# A helical minibinder against ParB from Prevotella intermedia

A histidine sits among the mostly hydrophobic side chains of a site on the chromosome partitioning protein ParB from Prevotella intermedia, the target of this 93-residue minibinder. All structures and binding effects described here are inferred by computation, not observed.

Target sequence: MRKNNSIKKQEQGINQRDYIPNLSQTNSYLRGGKIWKAETLWKFAKKKQYPVKDLPLWSINIQDLPWRVGTLREFISECAAVHDSDLQYPIVLDDYGNVADGLHRIAKAFLLKKKSIKAIRLLEMPKEDDFVK

Starting binder: DDEEDEEEREFFFKHMLFFIDLFMNMADILLGDGSSDSVKKKLRKLRDEVKKLKKKSSSSSDIDPRADRLLRKFNRIIKEFFRELRKLREASN

Co-folded model of the target and the binder:
């Protein structure tokens, strides 16, 4: 009963930024020697109340994909990540408009031949979680 | 052991074909006509190679080295895709 009510609220178009995706195997965003966990970006976006907007897929600045994998096991892992991704959760763009989280959701949207994807654009970066050595 | 290897092979073929289709769609949407045709032609050839290997994989005796070769080919095509995409975006700026 309670679970069904939560699902109805999400399906009714309620702002979904209050929900943090399950990130038990959290991806990280690397930029300029800095590292951010996806959880950090999502918590920051929620705190700032950035709006969720529909972004045309052709407009997304995809600079490189993490799918350049050298082994069969790595490829299987990336495939599973695309299949397990949930398009109900917006991708996160950094303050330059680059994809900071959601490359697997973008891949899924292309495979489903969607024209747009839900996105949040950060207007500034939060404090980094770590640094690249 | 043998069941895990069979599961991995089936998963590999299903998703290799899946990702080839992904990049063909992305090439159609994001690249110009000449670059799109070149990348798609290479992806279709790779798709045929993957389908041929899938048919042979029932024996399982030498799948991993051939799968690694197909992944290397895929990586080269992906590098070409992003190189061509970067050229288009730099040219329009």
């Amino acid at each position: 009963m309670r679970k069904n009510n939560s699902i109805k609220k999400q399906e009714q178009g309620i702002n979904q930024r209050d929900y943090i995706p399950n990130l038990s195997q959290t991806n990280s965003y690397l930029r300029g020697g800095k590292i951010w966990k996806a959880e950090t970006l999502w918590k920051f976006a929620k705190k700032k109340q950035y709006p969720v907007k529909d972004l045309p897929l052709w407009s997304i600045n995809i600079q490189d994909l993490p799918w350049r994998v050298g082994t069969l096991r790595e490829f299987i892992s990336e495939c599973a990540a695309v299949h397990d991704s949930d398009l109900q959760y917006p991708i996160v763009l950094d303050d330059y408009g680059n994809v900071a989280d959601g490359l697997h959701r973008i891949a899924k949207a292309f495979l489903l031949k969607k024209k747009s994807i839900k996105a949040i654009r950060l207007l500034e970066m939060p404090k980094e979680d770590d640094f690249v050595k | 052991d043998d069941e895990e290897d069979e599961e991995e092979r089936e998963f590999f073929f299903k998703h290799m074909l899946f990702f080839i289709d992904l990049f063909m769609n992305m090439a159609d949407i994001l690249l110009g006509d000449g670059s799109s045709d070149s990348v798609k032609k290479k992806l279709r050839k790779l798709r045929d190679e993957v389908k041929k290997l899938k048919k042979k994989s029932s024996s399982s005796s030498d799948i991993d080295p051939r799968a690694d070769r197909l992944l290397r080919k895929f990586n080269r095509i992906i590098k070409e895709f992003f190189r061509e995409l970067r050229k288009l975006r730099e040219a329009s700026n």

The binder's first helix runs past the target's Phe75, His83 and Phe110, and its third helix faces a target loop that includes Ile62. Each trial mutates the working design, the best binder so far, and is compared with it.

Trial 1. Phe11Glu leaves predicted binding about the same. The first-helix ring rests on the target's Ile76, whereas glutamate finds no lasting partner, so this hydrophobic contact seems dispensable. The starting binder remains the working design.

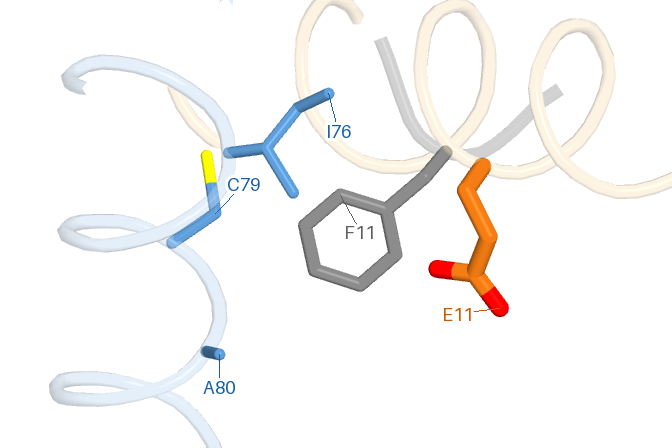
Phe11Glu near the target's Ile76, Cys79 and Ala80, with the old side chain gray, the new one orange and target residues blue. Here and below, any dashes link polar atoms that lie close in one sampled model; a bond that most other predictions lack is treated as absent in the text.

Trial 2. With Leu30Gln + Phe82Tyr, predicted binding is essentially unchanged. Packing against the target's Trp58, Ile62 and Gln63 gives way to hydrogen bonds with its backbone, from Gln30 to Ile60 and from Tyr82 to Leu65. Gains and losses may cancel, and neither mutation is kept.

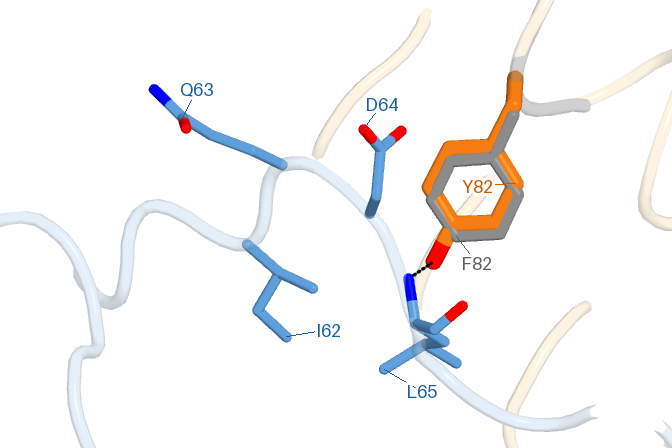
Phe82Tyr beside target residues Ile62 to Leu65, with the old binder laid onto the new pose.

Trial 3. Phe18Glu outperforms the working design in silico by a wide margin. Phenylalanine simply lies against the target's His83, while glutamate hydrogen-bonds to it and also packs against the target's Leu111. A carboxylate is a good acceptor for an imidazole NH, which probably explains the gain. Glu18 is carried forward.

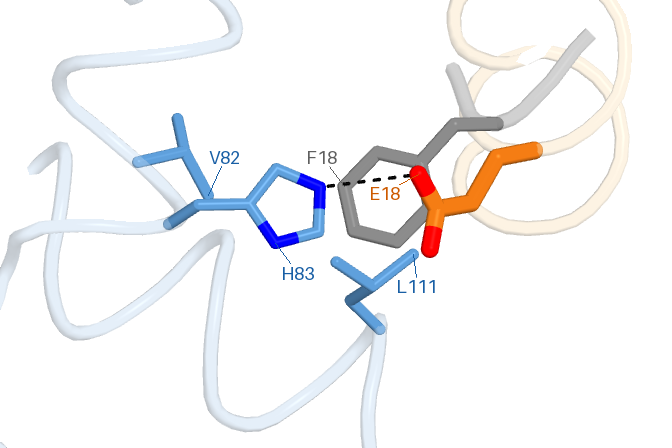
Phe18Glu with the target's Val82, His83 and Leu111.

Trial 4. Leu71Lys + Phe82Leu sharply reduces predicted binding and is discarded. In the third helix, Lys71 keeps contact with the target's Phe75 and bonds to its Gly70 backbone, but brings a charge into hydrophobic surroundings. Leu82 withdraws from the target's Ile62, Asp64 and Leu65. Either could contribute.

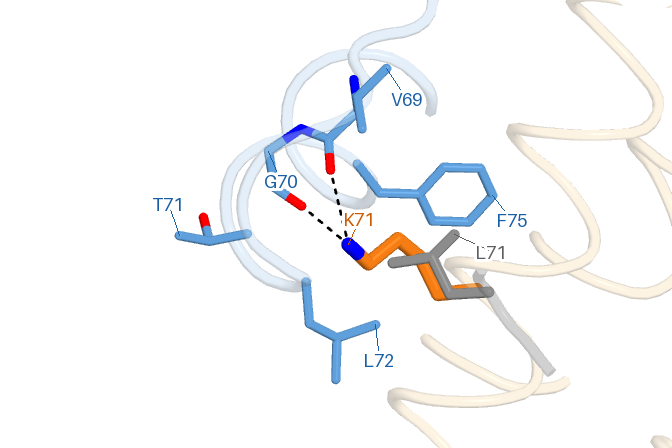
Leu71Lys beside target residues Val69 to Leu72 and Phe75.

Trial 5. His15Glu + Phe74Asp underperforms badly in silico, yielding no reliable model of the complex. Both original rings lie against the target's Phe75, and His15 also meets its Cys79. Two carboxylates would plausibly be costly to bury there. The working design stands.

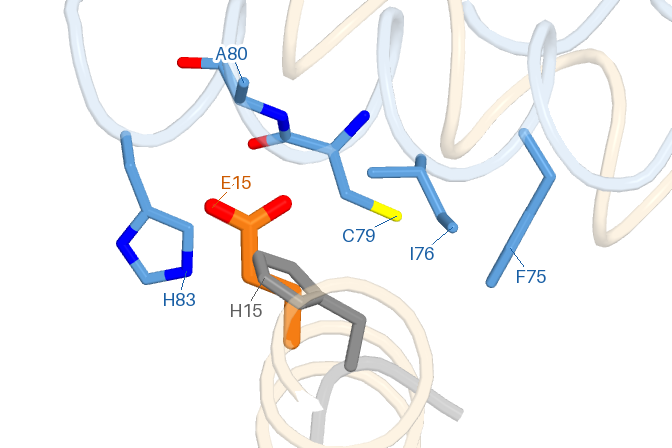
His15Glu near the target's Phe75, Cys79 and His83, with the variant laid onto the earlier pose.

Trial 6. For Leu30Met + Phe74His + Leu85Met + Arg89Gln, predicted binding is greatly reduced, and the set is dropped. Leu30 normally covers the target's Trp58 and Phe110, and Phe74 its Phe75, while Leu85 and Arg89 only graze the loop. The variant cannot be placed with confidence, so the cause is unresolved, though Phe74 is again replaced by something more polar.

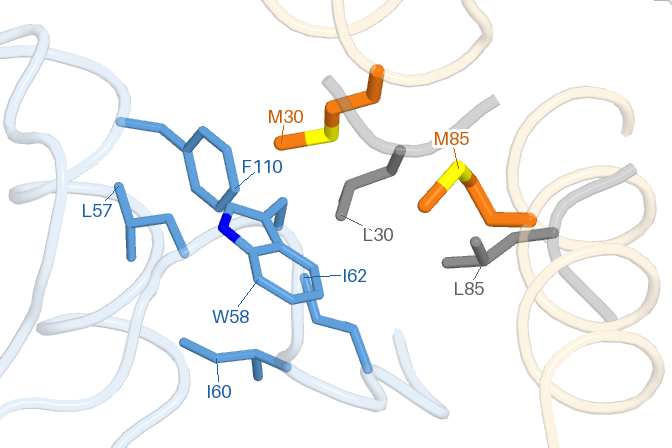
Leu30Met and Leu85Met near the target's Trp58, Ile62 and Phe110, with the variant laid onto the earlier pose.

Trial 7. Leu22Phe falls far behind the working design in silico and is not kept. The ring retains leucine's target partners, Trp67, Ala107, Phe110 and Leu111, and adds Leu65. The contacts do not explain the loss, but a rigid, bulky side chain may fit this hollow poorly.

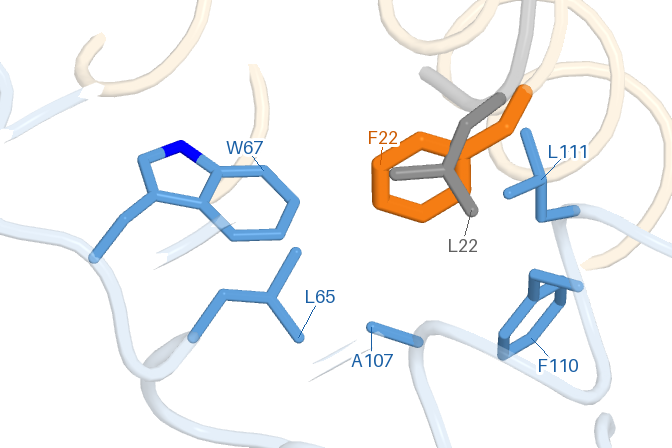
Leu22Phe among the target's Leu65, Trp67, Ala107, Phe110 and Leu111.

Trial 8. Glu8Asp + Met26Arg + Phe82Leu + Leu85Met reduces predicted binding. Asp8 forms salt bridges with the target's Arg2 and Arg73, and Arg26 stays on its Phe110, but Leu82 loses the target's Leu65 and Met85 has no stable partner. The binder shifts, and its Glu18 no longer bonds to the target's His83, a loss that may outweigh the new ion pairs. None is retained.

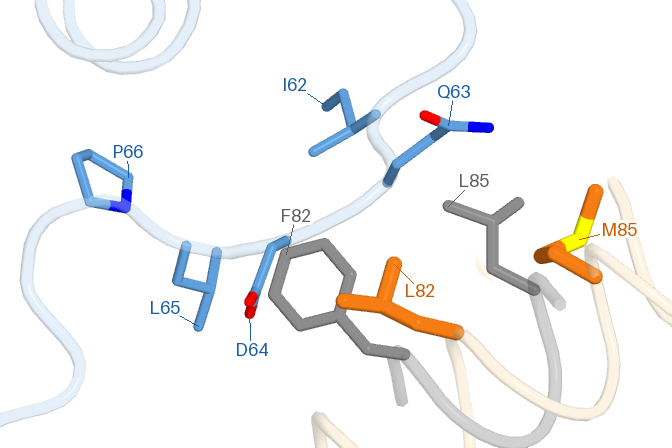
Phe82Leu and Leu85Met along target residues Ile62 to Pro66.

Trial 9. Glu18Lys underperforms in silico. Lysine merely brushes the target's His83 and Leu111, and the hydrogen bond disappears. Its ammonium group cannot accept such a bond, which suggests that polarity alone is insufficient here. Glu18 stays.

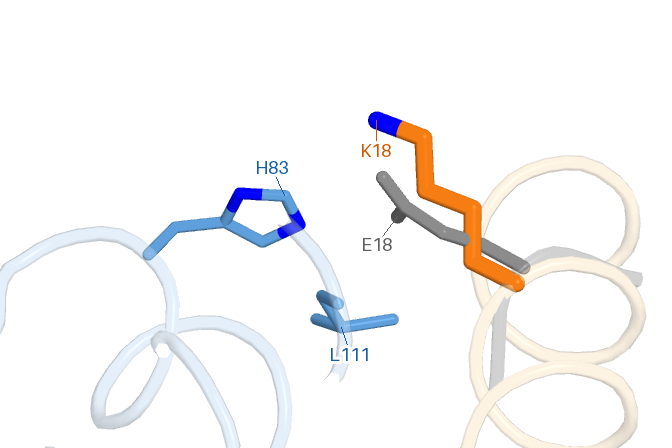
Glu18Lys facing the target's His83 and Leu111.

Trial 10. Phe23Trp makes little difference to predicted binding. The larger first-helix ring keeps the target's Trp67 and reaches its Leu65, yet the extra coverage brings no evident benefit. Phe23 remains in the working design.

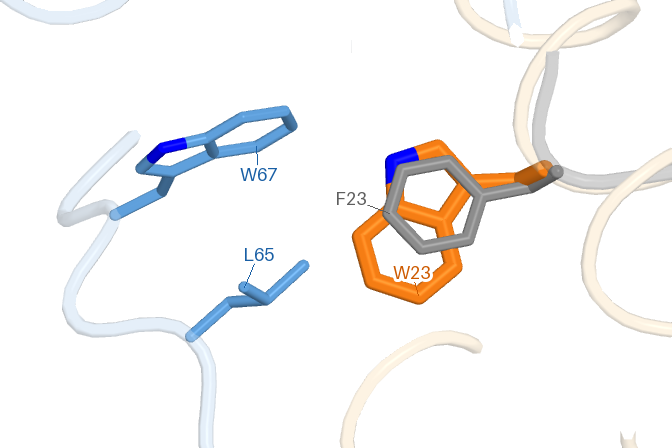
Phe23Trp beside the target's Leu65 and Trp67.

Trial 11. Under Glu18Gln + Phe82Tyr, predicted binding is reduced, so neither is adopted. Gln18 still hydrogen-bonds to the target's His83 but lacks the charge and the contact with its Leu111. Tyr82 gives up the target's Ile62 and bonds to its Leu65 backbone. A neutral amide may be the poorer partner for histidine, although the paired change leaves this uncertain.

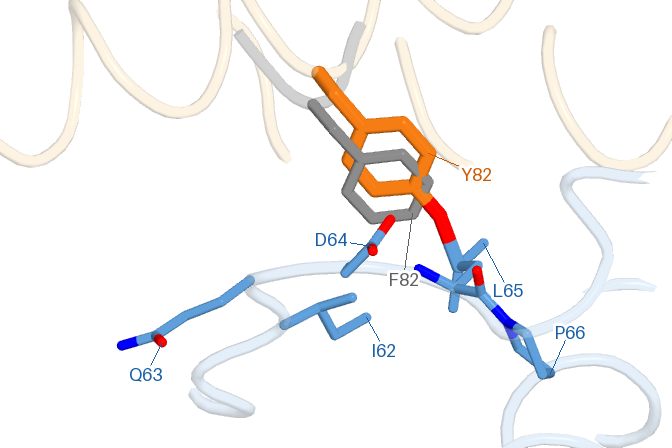
Phe82Tyr along target residues Ile62 to Pro66.

Trial 12. Glu8Asp + Ile78Leu + Phe82Tyr + Arg89Ala underperforms the working design in silico and is set aside. Binder positions 8 and 78 lose already faint contacts, and position 89 remains marginal. Tyr82 lies on the target's Leu65 and Pro66, away from Ile62 and Asp64. Several small losses may add up.

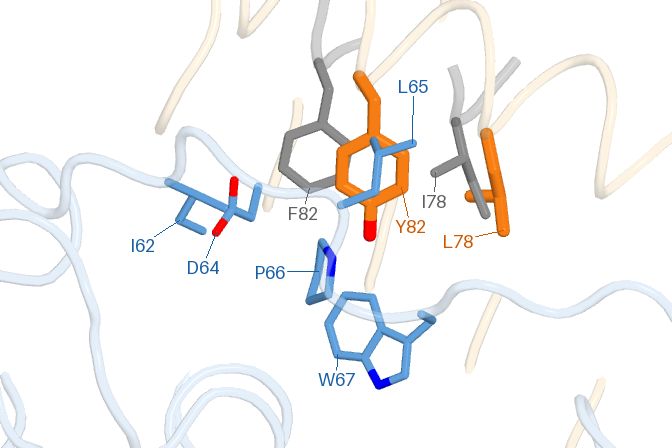
Phe82Tyr and Ile78Leu near the target's Ile62, Leu65, Pro66 and Trp67.

Trial 13. Leu22Met + Leu85His improves predicted binding. Flexible Met22 leaves the target's Trp67 but holds its Ala107, Phe110 and Leu111. Where Leu85 hardly reaches the target's Ile62, histidine packs against it and hydrogen-bonds to the backbone at Ile60 and Ile62. Exposed loop backbone suits a polar ring, though the credit cannot be divided. Both enter the working design.

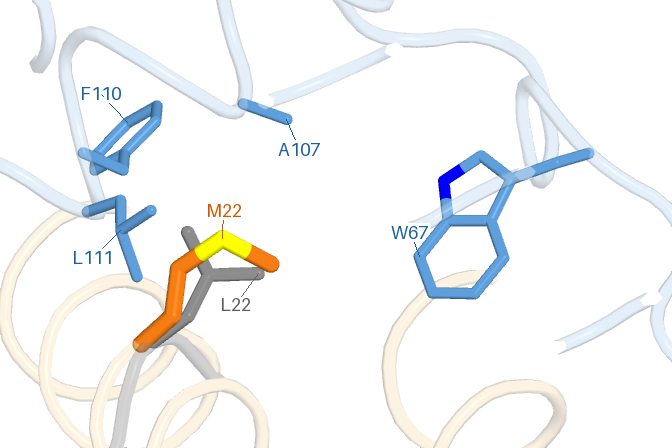
Leu22Met among the target's Trp67, Ala107, Phe110 and Leu111.

Trial 14. Glu18Tyr + Met26Val + Leu71Gln + Phe82Asn causes a large drop in predicted binding, with no dependable pose. It replaces the carboxylate at the target's His83, along with hydrophobic side chains on its Phe110, Phe75 and Ile62. So many simultaneous changes obscure the cause, and all are discarded.

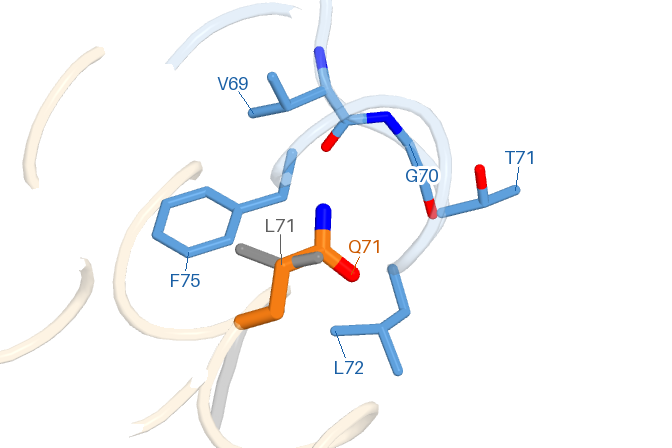
Leu71Gln near the target's Thr71, Leu72 and Phe75, with the variant laid onto the earlier pose.

Trial 15. Predicted binding declines with His15Arg + Phe19Leu, which is not carried forward. Arg15 preserves histidine's contacts with the target's Phe75, Cys79 and His83, hydrogen bond included. The smaller Leu19 gains the target's Phe75 but loses Cys79 and Val82. Poorer filling of this first-helix position, or the new charge nearby, could be responsible.

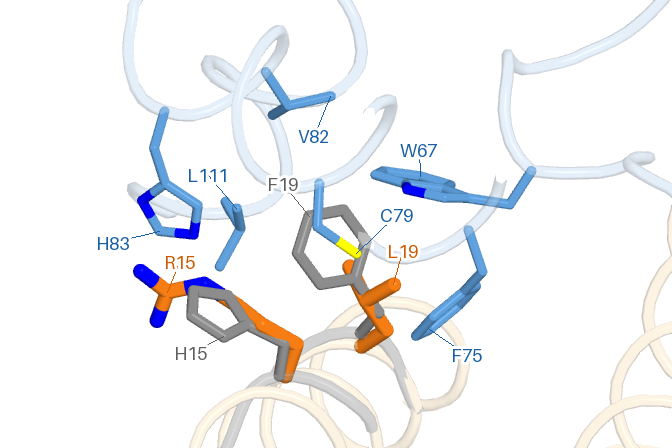
His15Arg and Phe19Leu with the target's Trp67, Phe75, Cys79, Val82 and His83.

Trial 16. Glu8Val performs about as well as the working design in silico. Glutamate packs against the target's Leu72 and Ile76, which the shorter valine scarcely reaches. This end of the first helix appears tolerant, and Glu8 is left in place.

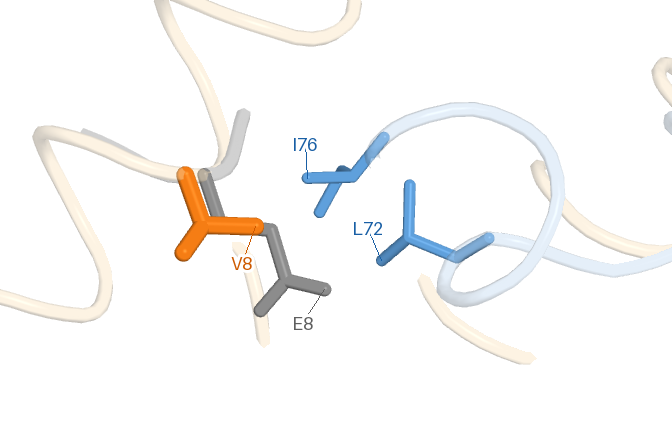
Glu8Val near the target's Leu72 and Ile76.

Trial 17. Glu8Ile + Asp21Glu + Met22Leu + Asp68Phe underperforms in silico and is dropped. Ile8 retains only the target's Leu72, Leu22 keeps methionine's partners, and Phe68 just skims the target's Gly70. Glu21 loses aspartate's salt bridge to the target's Lys113. That loss and a largely exposed new ring are plausible costs.

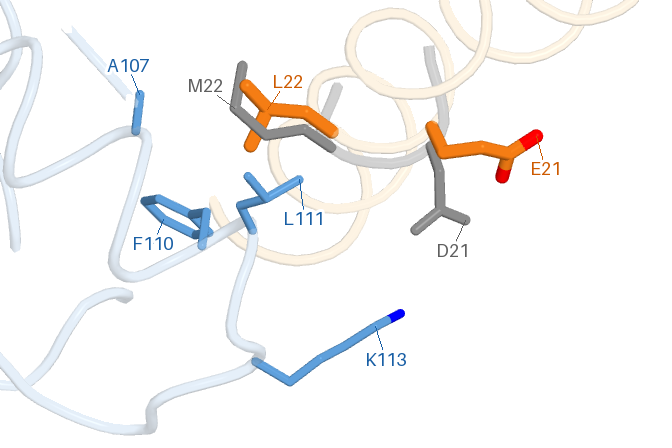
Met22Leu and Asp21Glu with the target's Ala107, Phe110, Leu111 and Lys113.

Trial 18. His15Tyr + Phe23Arg + Ile29Thr + Phe82Leu outperforms the working design in silico, and all four are kept. Tyr15 trades a hydrogen bond to the target's His83 for broad packing across its Phe75, Ile76, Cys79 and His83. Thr29 adds the target's Leu57 to Trp58 and Phe110, Arg23 stays peripheral, and Leu82 retains only the target's Asp64. Tyrosine's wider coverage is a plausible source of the gain, but no variant isolates it.

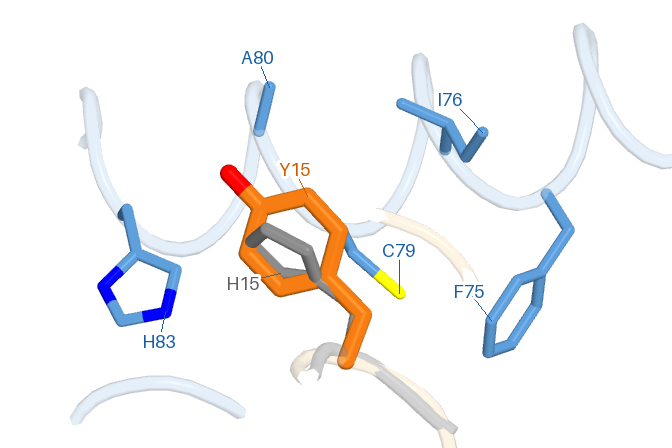
His15Tyr against the target's Phe75, Ile76, Cys79 and His83, with the old binder laid onto the new pose.

This last design is the best overall, with a confidently modelled interface and predicted binding far above that of the start. It carries His15Tyr + Phe18Glu + Leu22Met + Phe23Arg + Ile29Thr + Phe82Leu + Leu85His.

Final binder: DDEEDEEEREFFFKYMLEFIDMRMNMADTLLGDGSSDSVKKKLRKLRDEVKKLKKKSSSSSDIDPRADRLLRKFNRIIKEFLREHRKLREASN

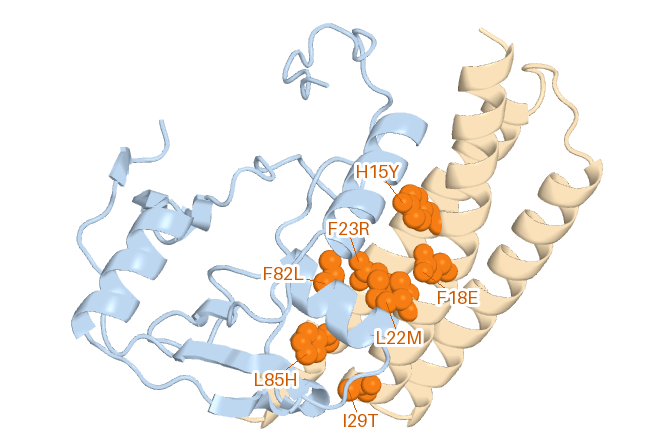
The final complex, with the target pale blue, the binder pale orange and side chains that differ from the start as orange spheres.

The predictions favor a hydrophobic binding face with well-placed polar partners. The clearest preference is for glutamate at binder position 18, bonding to the target's His83. Combined mutations give less certain support to aromatic rings at binder positions 15, 19 and 74 and leucine at 71, which together cover the target helix from Leu72 to His83. The hollow by the target's Ala107, Phe110 and Leu111 suits methionine or leucine at binder position 22, with Met26 and Leu30 alongside, and histidine at 85 can engage the target's loop backbone. Binder positions 8, 11 and 23 appear more forgiving. The predictions argue against lysine or phenylalanine at 18, phenylalanine at 22 and, more tentatively, new charges against the target's Phe75.